# Reshaping a minibinder against a PaaI family thioesterase

An arginine on a loop between two strands was the landmark of this site on the target, a bacterial PaaI family thioesterase. Beside it lay a leucine and a phenylalanine, bordered by polar and charged side chains.

Target sequence: MDKQALQAHFEQVLADAEPEFGKFFLARFYGLDIEYVGERCRVTLPIREHTLNPVGKLHGGVLATALDVSMGHLIHHVTGQGGSTVEMKIQYLRPADSGRIVCEACFLKQGRSLAFMESRATNEDGKLIAVATATWAMPKPQG

Starting binder: GEYDPEVARIVEQYTNPNILKAMAAHVTDYVDDPELEKEVEKIVQDDNATLDELHAMVKKALKAYDKEYGQ

All structures and binding outcomes here were computed, and none was measured.

The 71-residue binder met that arginine, R112, mainly through helix 4. Helix 1 lay against target K109 and F116, while helix 2 crossed L114, the S84–E87 strand and the A137–K140 segment. Residues numbered above 71 always belong to the target. Each mutant was made from the best design so far, the incumbent.

## I19→V

Binder I19, on helix 2, rested against target E87. Neither the incumbent nor the mutant emerged as the better predicted binder, so I19 stayed. Valine still reached E87, suggesting that the extra methyl group contributed little.

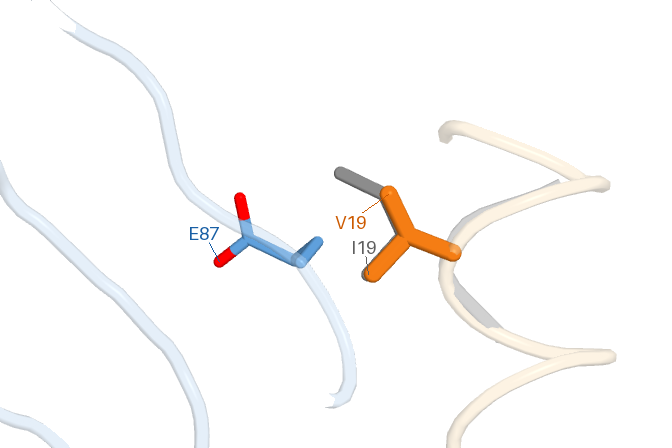
I19→V beside E87, with the old side chain gray, the new one orange and the target blue. In every panel, a dashed line is a polar contact in that particular model; the text goes by what most predictions agree on, which may be fewer bonds.

## M23→A and Y69→M

M23 on helix 2 covered target L114 and F116, and Y69 on helix 4 leaned on K140 and P141. The pair was predicted to reduce affinity and was dropped. The mutant could not be placed reliably. Alanine may have uncovered the hydrophobic patch, though losing the tyrosine could also have mattered.

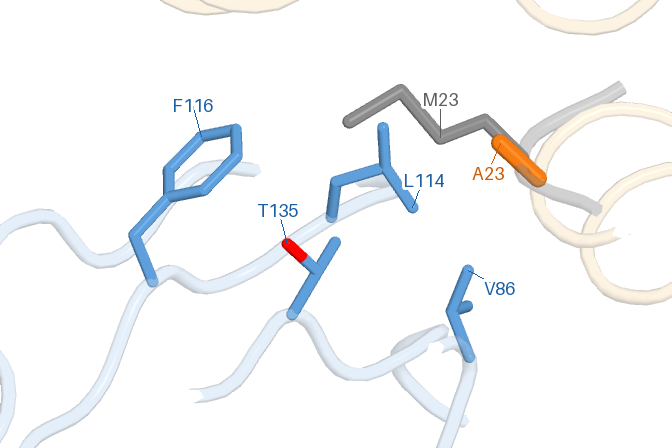
M23→A with target V86, L114, F116 and T135.

## L62→M

L62 on helix 4 sat against target L114. With methionine there, modelled binding moved upward, and the mutant became the incumbent. M62 kept the same partner, while binder Y30 gained a hydrogen bond to the G82 backbone and left K140. The flexible, unbranched chain perhaps let the helices settle more comfortably.

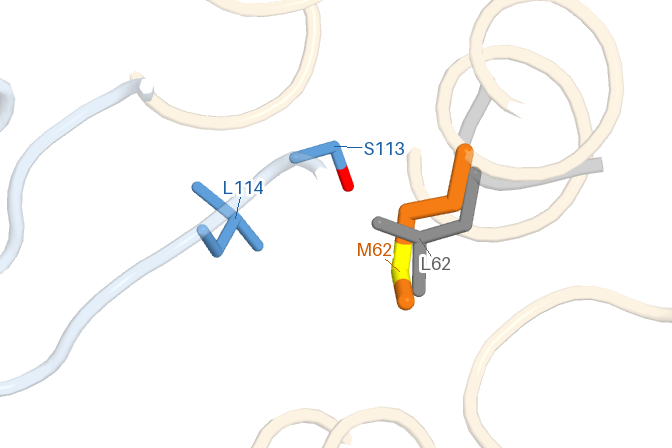
L62→M beside target S113 and L114.

## I19→V, H26→R and M62→F

I19 touched target E87 and M62 touched L114, while H26 on helix 2 hydrogen-bonded to S84 and lay against V86. This mutant was expected to bind far less avidly than the incumbent and was discarded. No convincing complex emerged. Since I19→V had been neutral earlier, suspicion fell on the charged arginine or the rigid phenylalanine.

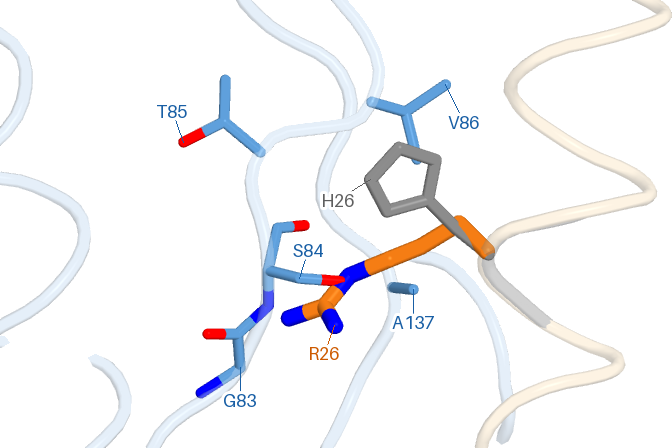
H26→R, overlaid on the earlier design's pose, near target S84, T85 and V86.

## D4→Y, Y30→D and Y65→L

Binder loop residue D4 grazed G111 and R112. Y30 on helix 2 bonded to the G82 backbone and covered A137–P139. Y65 on helix 4 lay along R112 and S113, hydrogen-bonding to the backbone of R112, M138 and P139.

The incumbent was by far the better predicted binder and stayed. The mutant had no dependable placement, plausibly because two anchoring tyrosines disappeared together.

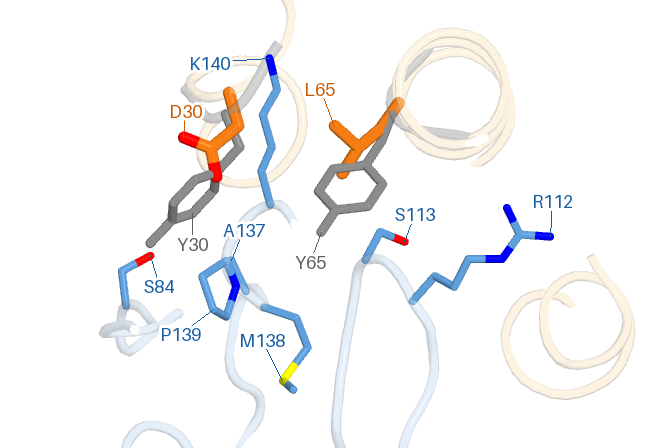
Y30→D and Y65→L with target R112, S113 and A137–K140.

## H26→F

H26 offered target S84 a hydrogen bond and V86 a packing surface. Phenylalanine was classed as affinity-reducing in the prediction and was not kept. It touched both residues but lost the bond, while binder Y30 bonded to S84 and M23 reached T135. A larger rigid ring may have fitted this strand poorly.

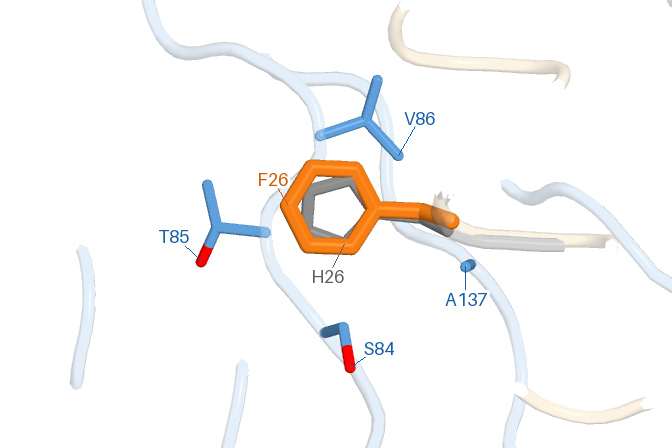
H26→F against target S84–V86 and A137.

## V7→Y and I19→Y

V7 on helix 1 nestled among target K109, L114 and F116, and I19 met E87. Computed binding fell steeply, leaving the incumbent in place. The mutant's position on the target was uncertain. Crowding by either tyrosine seemed a reasonable explanation.

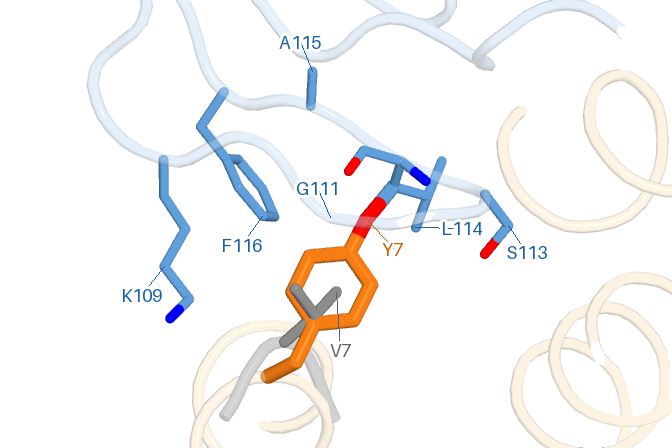
V7→Y among target K109, L114 and F116.

## D4→L

D4 only brushed target G111 and R112. The leucine mutant was predicted to bind less avidly, so aspartate remained. Leucine did settle against R112, but that contact may not have repaid the loss of a negative charge near a basic loop.

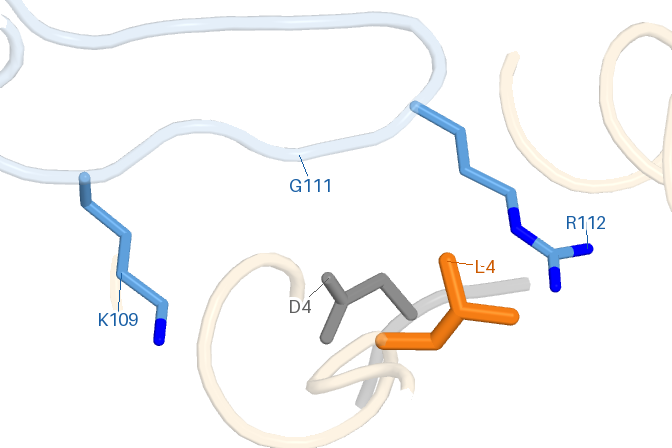
D4→L near target K109, G111 and R112.

## H26→M and Y30→R

H26 engaged target S84 and V86, while Y30 bonded to the G82 backbone and covered A137–P139. Of the two designs, the mutant was the better predicted binder, and both substitutions were carried forward.

M26 stretched along S84, T85 and V86. R30 hydrogen-bonded to S84 and the backbone of A137 and M138, and lay against A137 and K140. Elsewhere, binder D4 formed a salt bridge with K109, Y14 bonded to T135, and M23 touched T135. Methionine may have supplied packing while arginine took over the polar work, although their shares of the gain could not be separated.

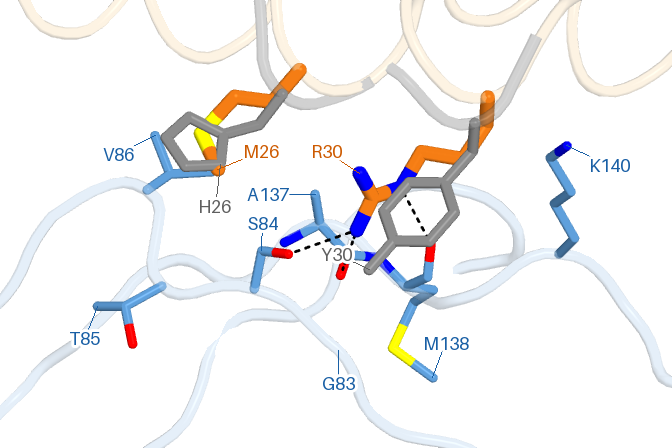
H26→M and Y30→R with target S84–V86, A137, M138 and K140.

## M26→P

M26 ran along target S84–V86. Proline was computed to reduce affinity and was rejected. It touched A137 instead of that strand, and binder Y14 lost its bond to T135, although M23 picked up F116. Proline probably lacked the reach and may also have distorted helix 2.

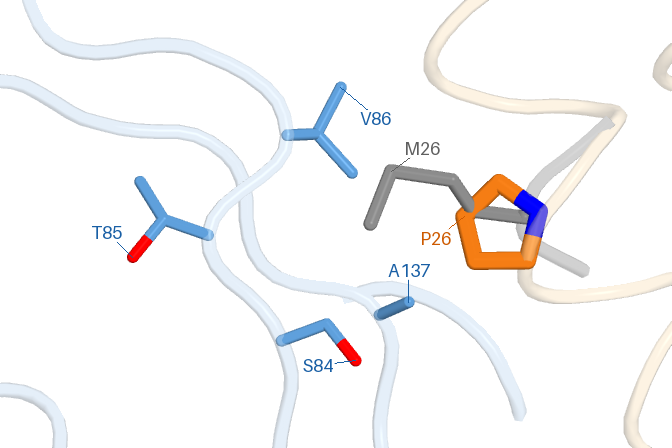
M26→P beside target S84–V86 and A137.

## A22→S, R30→K and Y69→H

A22 on helix 2 skimmed target V86, R30 bonded to S84, A137 and M138, and Y69 met K140 and P141. Modelled binding moved downward, and the incumbent stood.

S22 gained a bond to the V86 backbone, and H69 kept the tyrosine's partners. K30 held S84 and touched P139 but lost the backbone bonds, while binder M23 and M26 shed some packing. Lysine's single amine may have been unable to replace the branched guanidinium group.

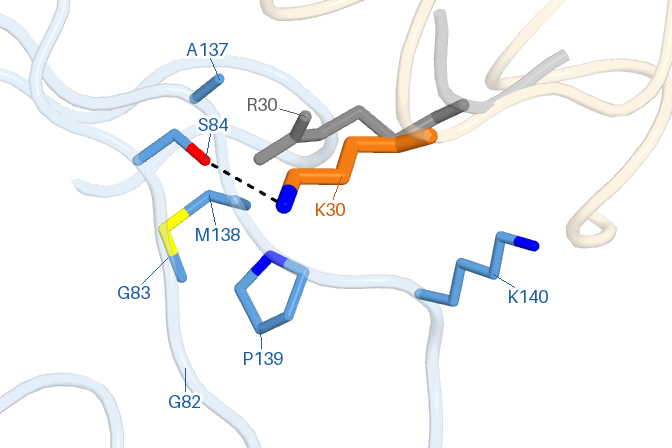
R30→K with target S84 and A137–K140.

## A22→W, R30→D and Q71→S

A22 and the binder's terminal Q71 hardly reached V86 and R112, respectively, whereas R30 bridged S84 and the A137–M138 backbone. The mutant was expected to bind much less avidly and was set aside. It found no well-defined binding mode. Aspartate could not have donated arginine's hydrogen bonds, and tryptophan may have added crowding.

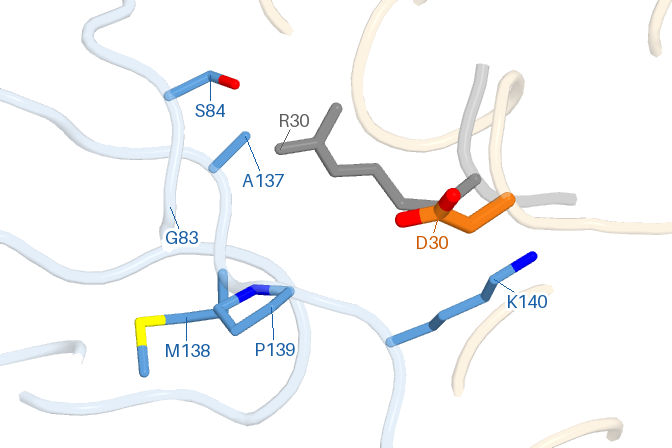
R30→D near target S84, A137 and M138.

## E6→R

E6 on helix 1 lay against target K109 and formed a salt bridge with it. The incumbent was the better binder in the prediction and was retained. R6 scarcely met K109, and binder D4 lost its own bridge to that lysine. Charge reversal had probably turned attraction into repulsion.

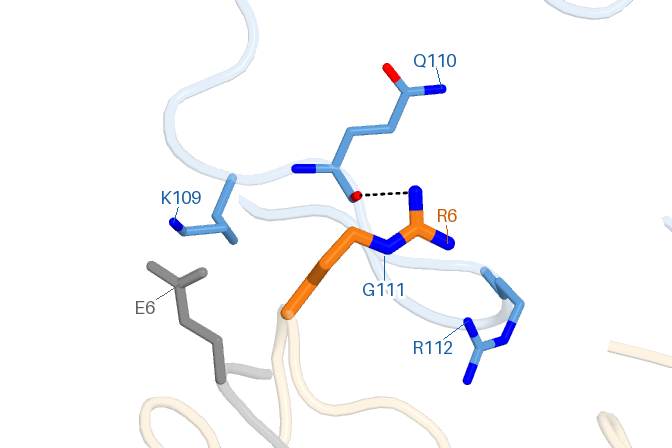
E6→R beside target K109–R112.

## G1→S, P5→E and V7→A

Neither the binder's terminal G1 nor P5 on helix 1 had a lasting target contact, while V7 touched K109 and F116. The combination was predicted to enhance affinity, and all three entered the incumbent.

S1 and E5 still had no regular partner, A7 only grazed G111 and F116, and the salt bridge from D4 to K109 disappeared. These contacts did not explain the gain. A changed helix start or extra negative charge might have contributed.

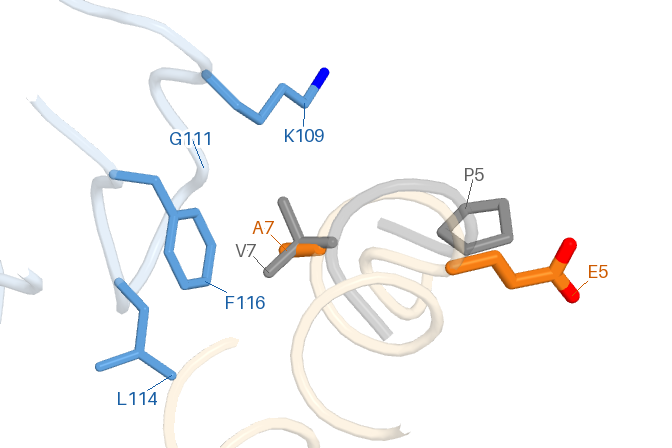
V7→A and P5→E with target K109, G111, L114 and F116.

## E2→D, I10→V and R30→H

Binder loop residue E2 brushed R112, I10 on helix 1 touched K109 and F116, and R30 bonded to S84, A137 and M138. Computed binding declined, so nothing was kept. D2 remained peripheral, V10 lost K109, and H30 retained only the M138 backbone bond and contact with K140. Shorter reach at position 10 or 30 was a likely cause.

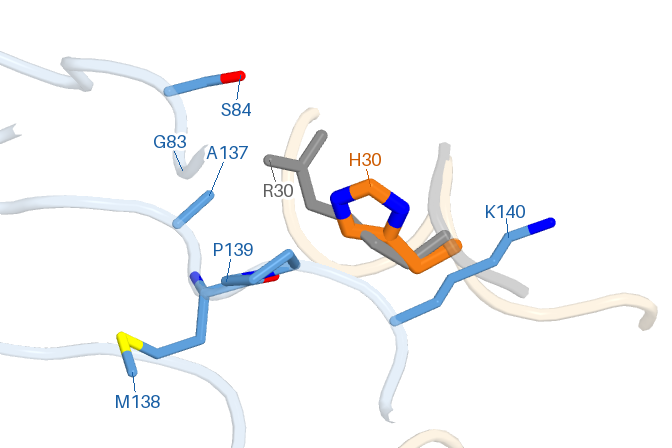
R30→H with target S84, A137, M138 and K140.

## R30→I

R30 linked target S84 to the A137–M138 backbone and rested on A137 and K140. The isoleucine mutant was expected to bind less avidly, and arginine stayed. I30 touched only K140, and binder M26 slipped off T85. As a lone substitution, this gave the clearest support for a long hydrogen-bond donor here.

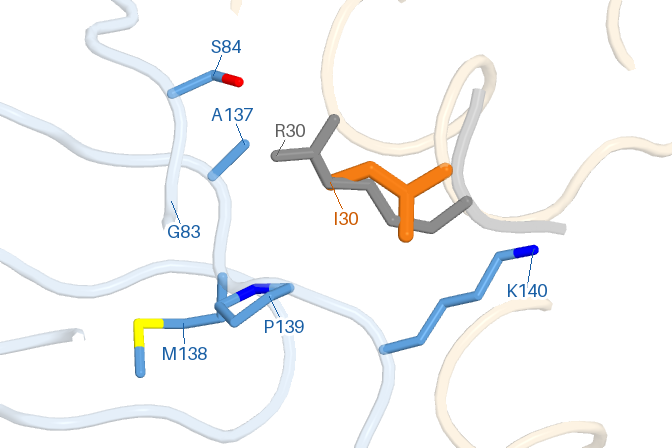
R30→I near target S84 and A137–K140.

## D4→E, I19→M and Y65→L

D4 now lay against target R112 and bonded to its backbone, and I19 touched E87. Y65 covered R112 and S113 while bonding to the backbone of R112 and P139. The incumbent was much the better predicted binder and remained. The mutant could not be positioned with confidence. Both mutants carrying Y65→L had fared very poorly, implicating the tyrosine without isolating it.

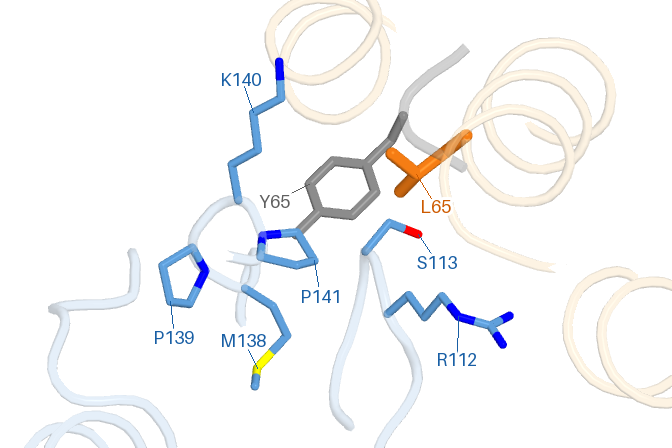
Y65→L with target R112, S113 and M138–P141.

## D66→Q

D66 on helix 4 pressed against target R112 in a salt bridge. Glutamine was predicted to reduce affinity and was not adopted. Q66 made only glancing contact with R112, suggesting that the negative charge had held the pair together.

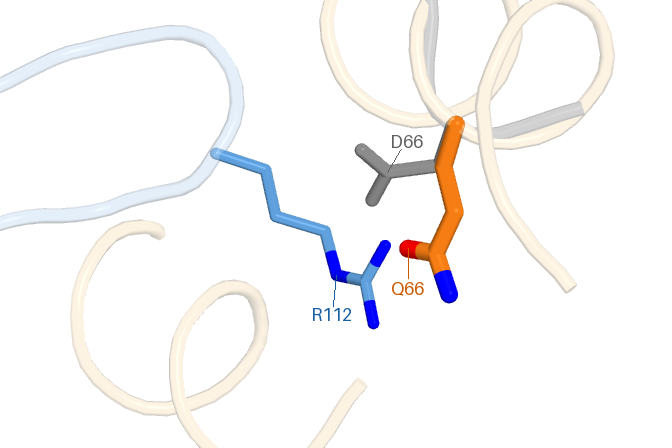
D66→Q beside target R112.

## The design with G1→S, P5→E, V7→A, H26→M, Y30→R and L62→M

The best design carried these six substitutions. It was predicted to bind far better than the starting binder, and its interface was modelled with confidence.

Final binder: SEYDEEAARIVEQYTNPNILKAMAAMVTDRVDDPELEKEVEKIVQDDNATLDELHAMVKKAMKAYDKEYGQ

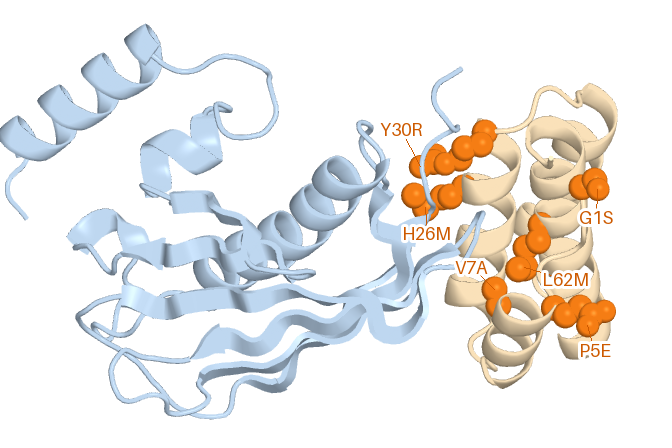
The final complex, with the target pale blue, the binder pale orange and the side chains that differ from the start as orange spheres.

## What this target wanted from a binder

The predictions favored acidic partners for the target's basic residues, with binder E6 facing K109, and D4 and D66 facing R112. Over the hydrophobic patch they favored nonpolar cover: M23, V27 and M62 met target L114, while I10 and Y14 met F116. Only M62 among these was tested alone, and Y14 and V27 were never varied.

Along target S84–V86, the preferred arrangement was a flexible methionine at binder position 26, next to an arginine at 30 that could bond to both S84 and the A137–M138 backbone. Binder Y65 appeared to tie the R112 and P139 loops together, with Y69 resting on K140 and P141. Position 19 accepted either isoleucine or valine.

The predictions argued against removing or reversing those acidic charges, placing phenylalanine or proline at 26, and shortening R30. More tentatively, since the substitutions came in groups, they also disfavored trimming M23, replacing Y65, and adding bulky aromatics at binder positions 7, 19, 22 or 62.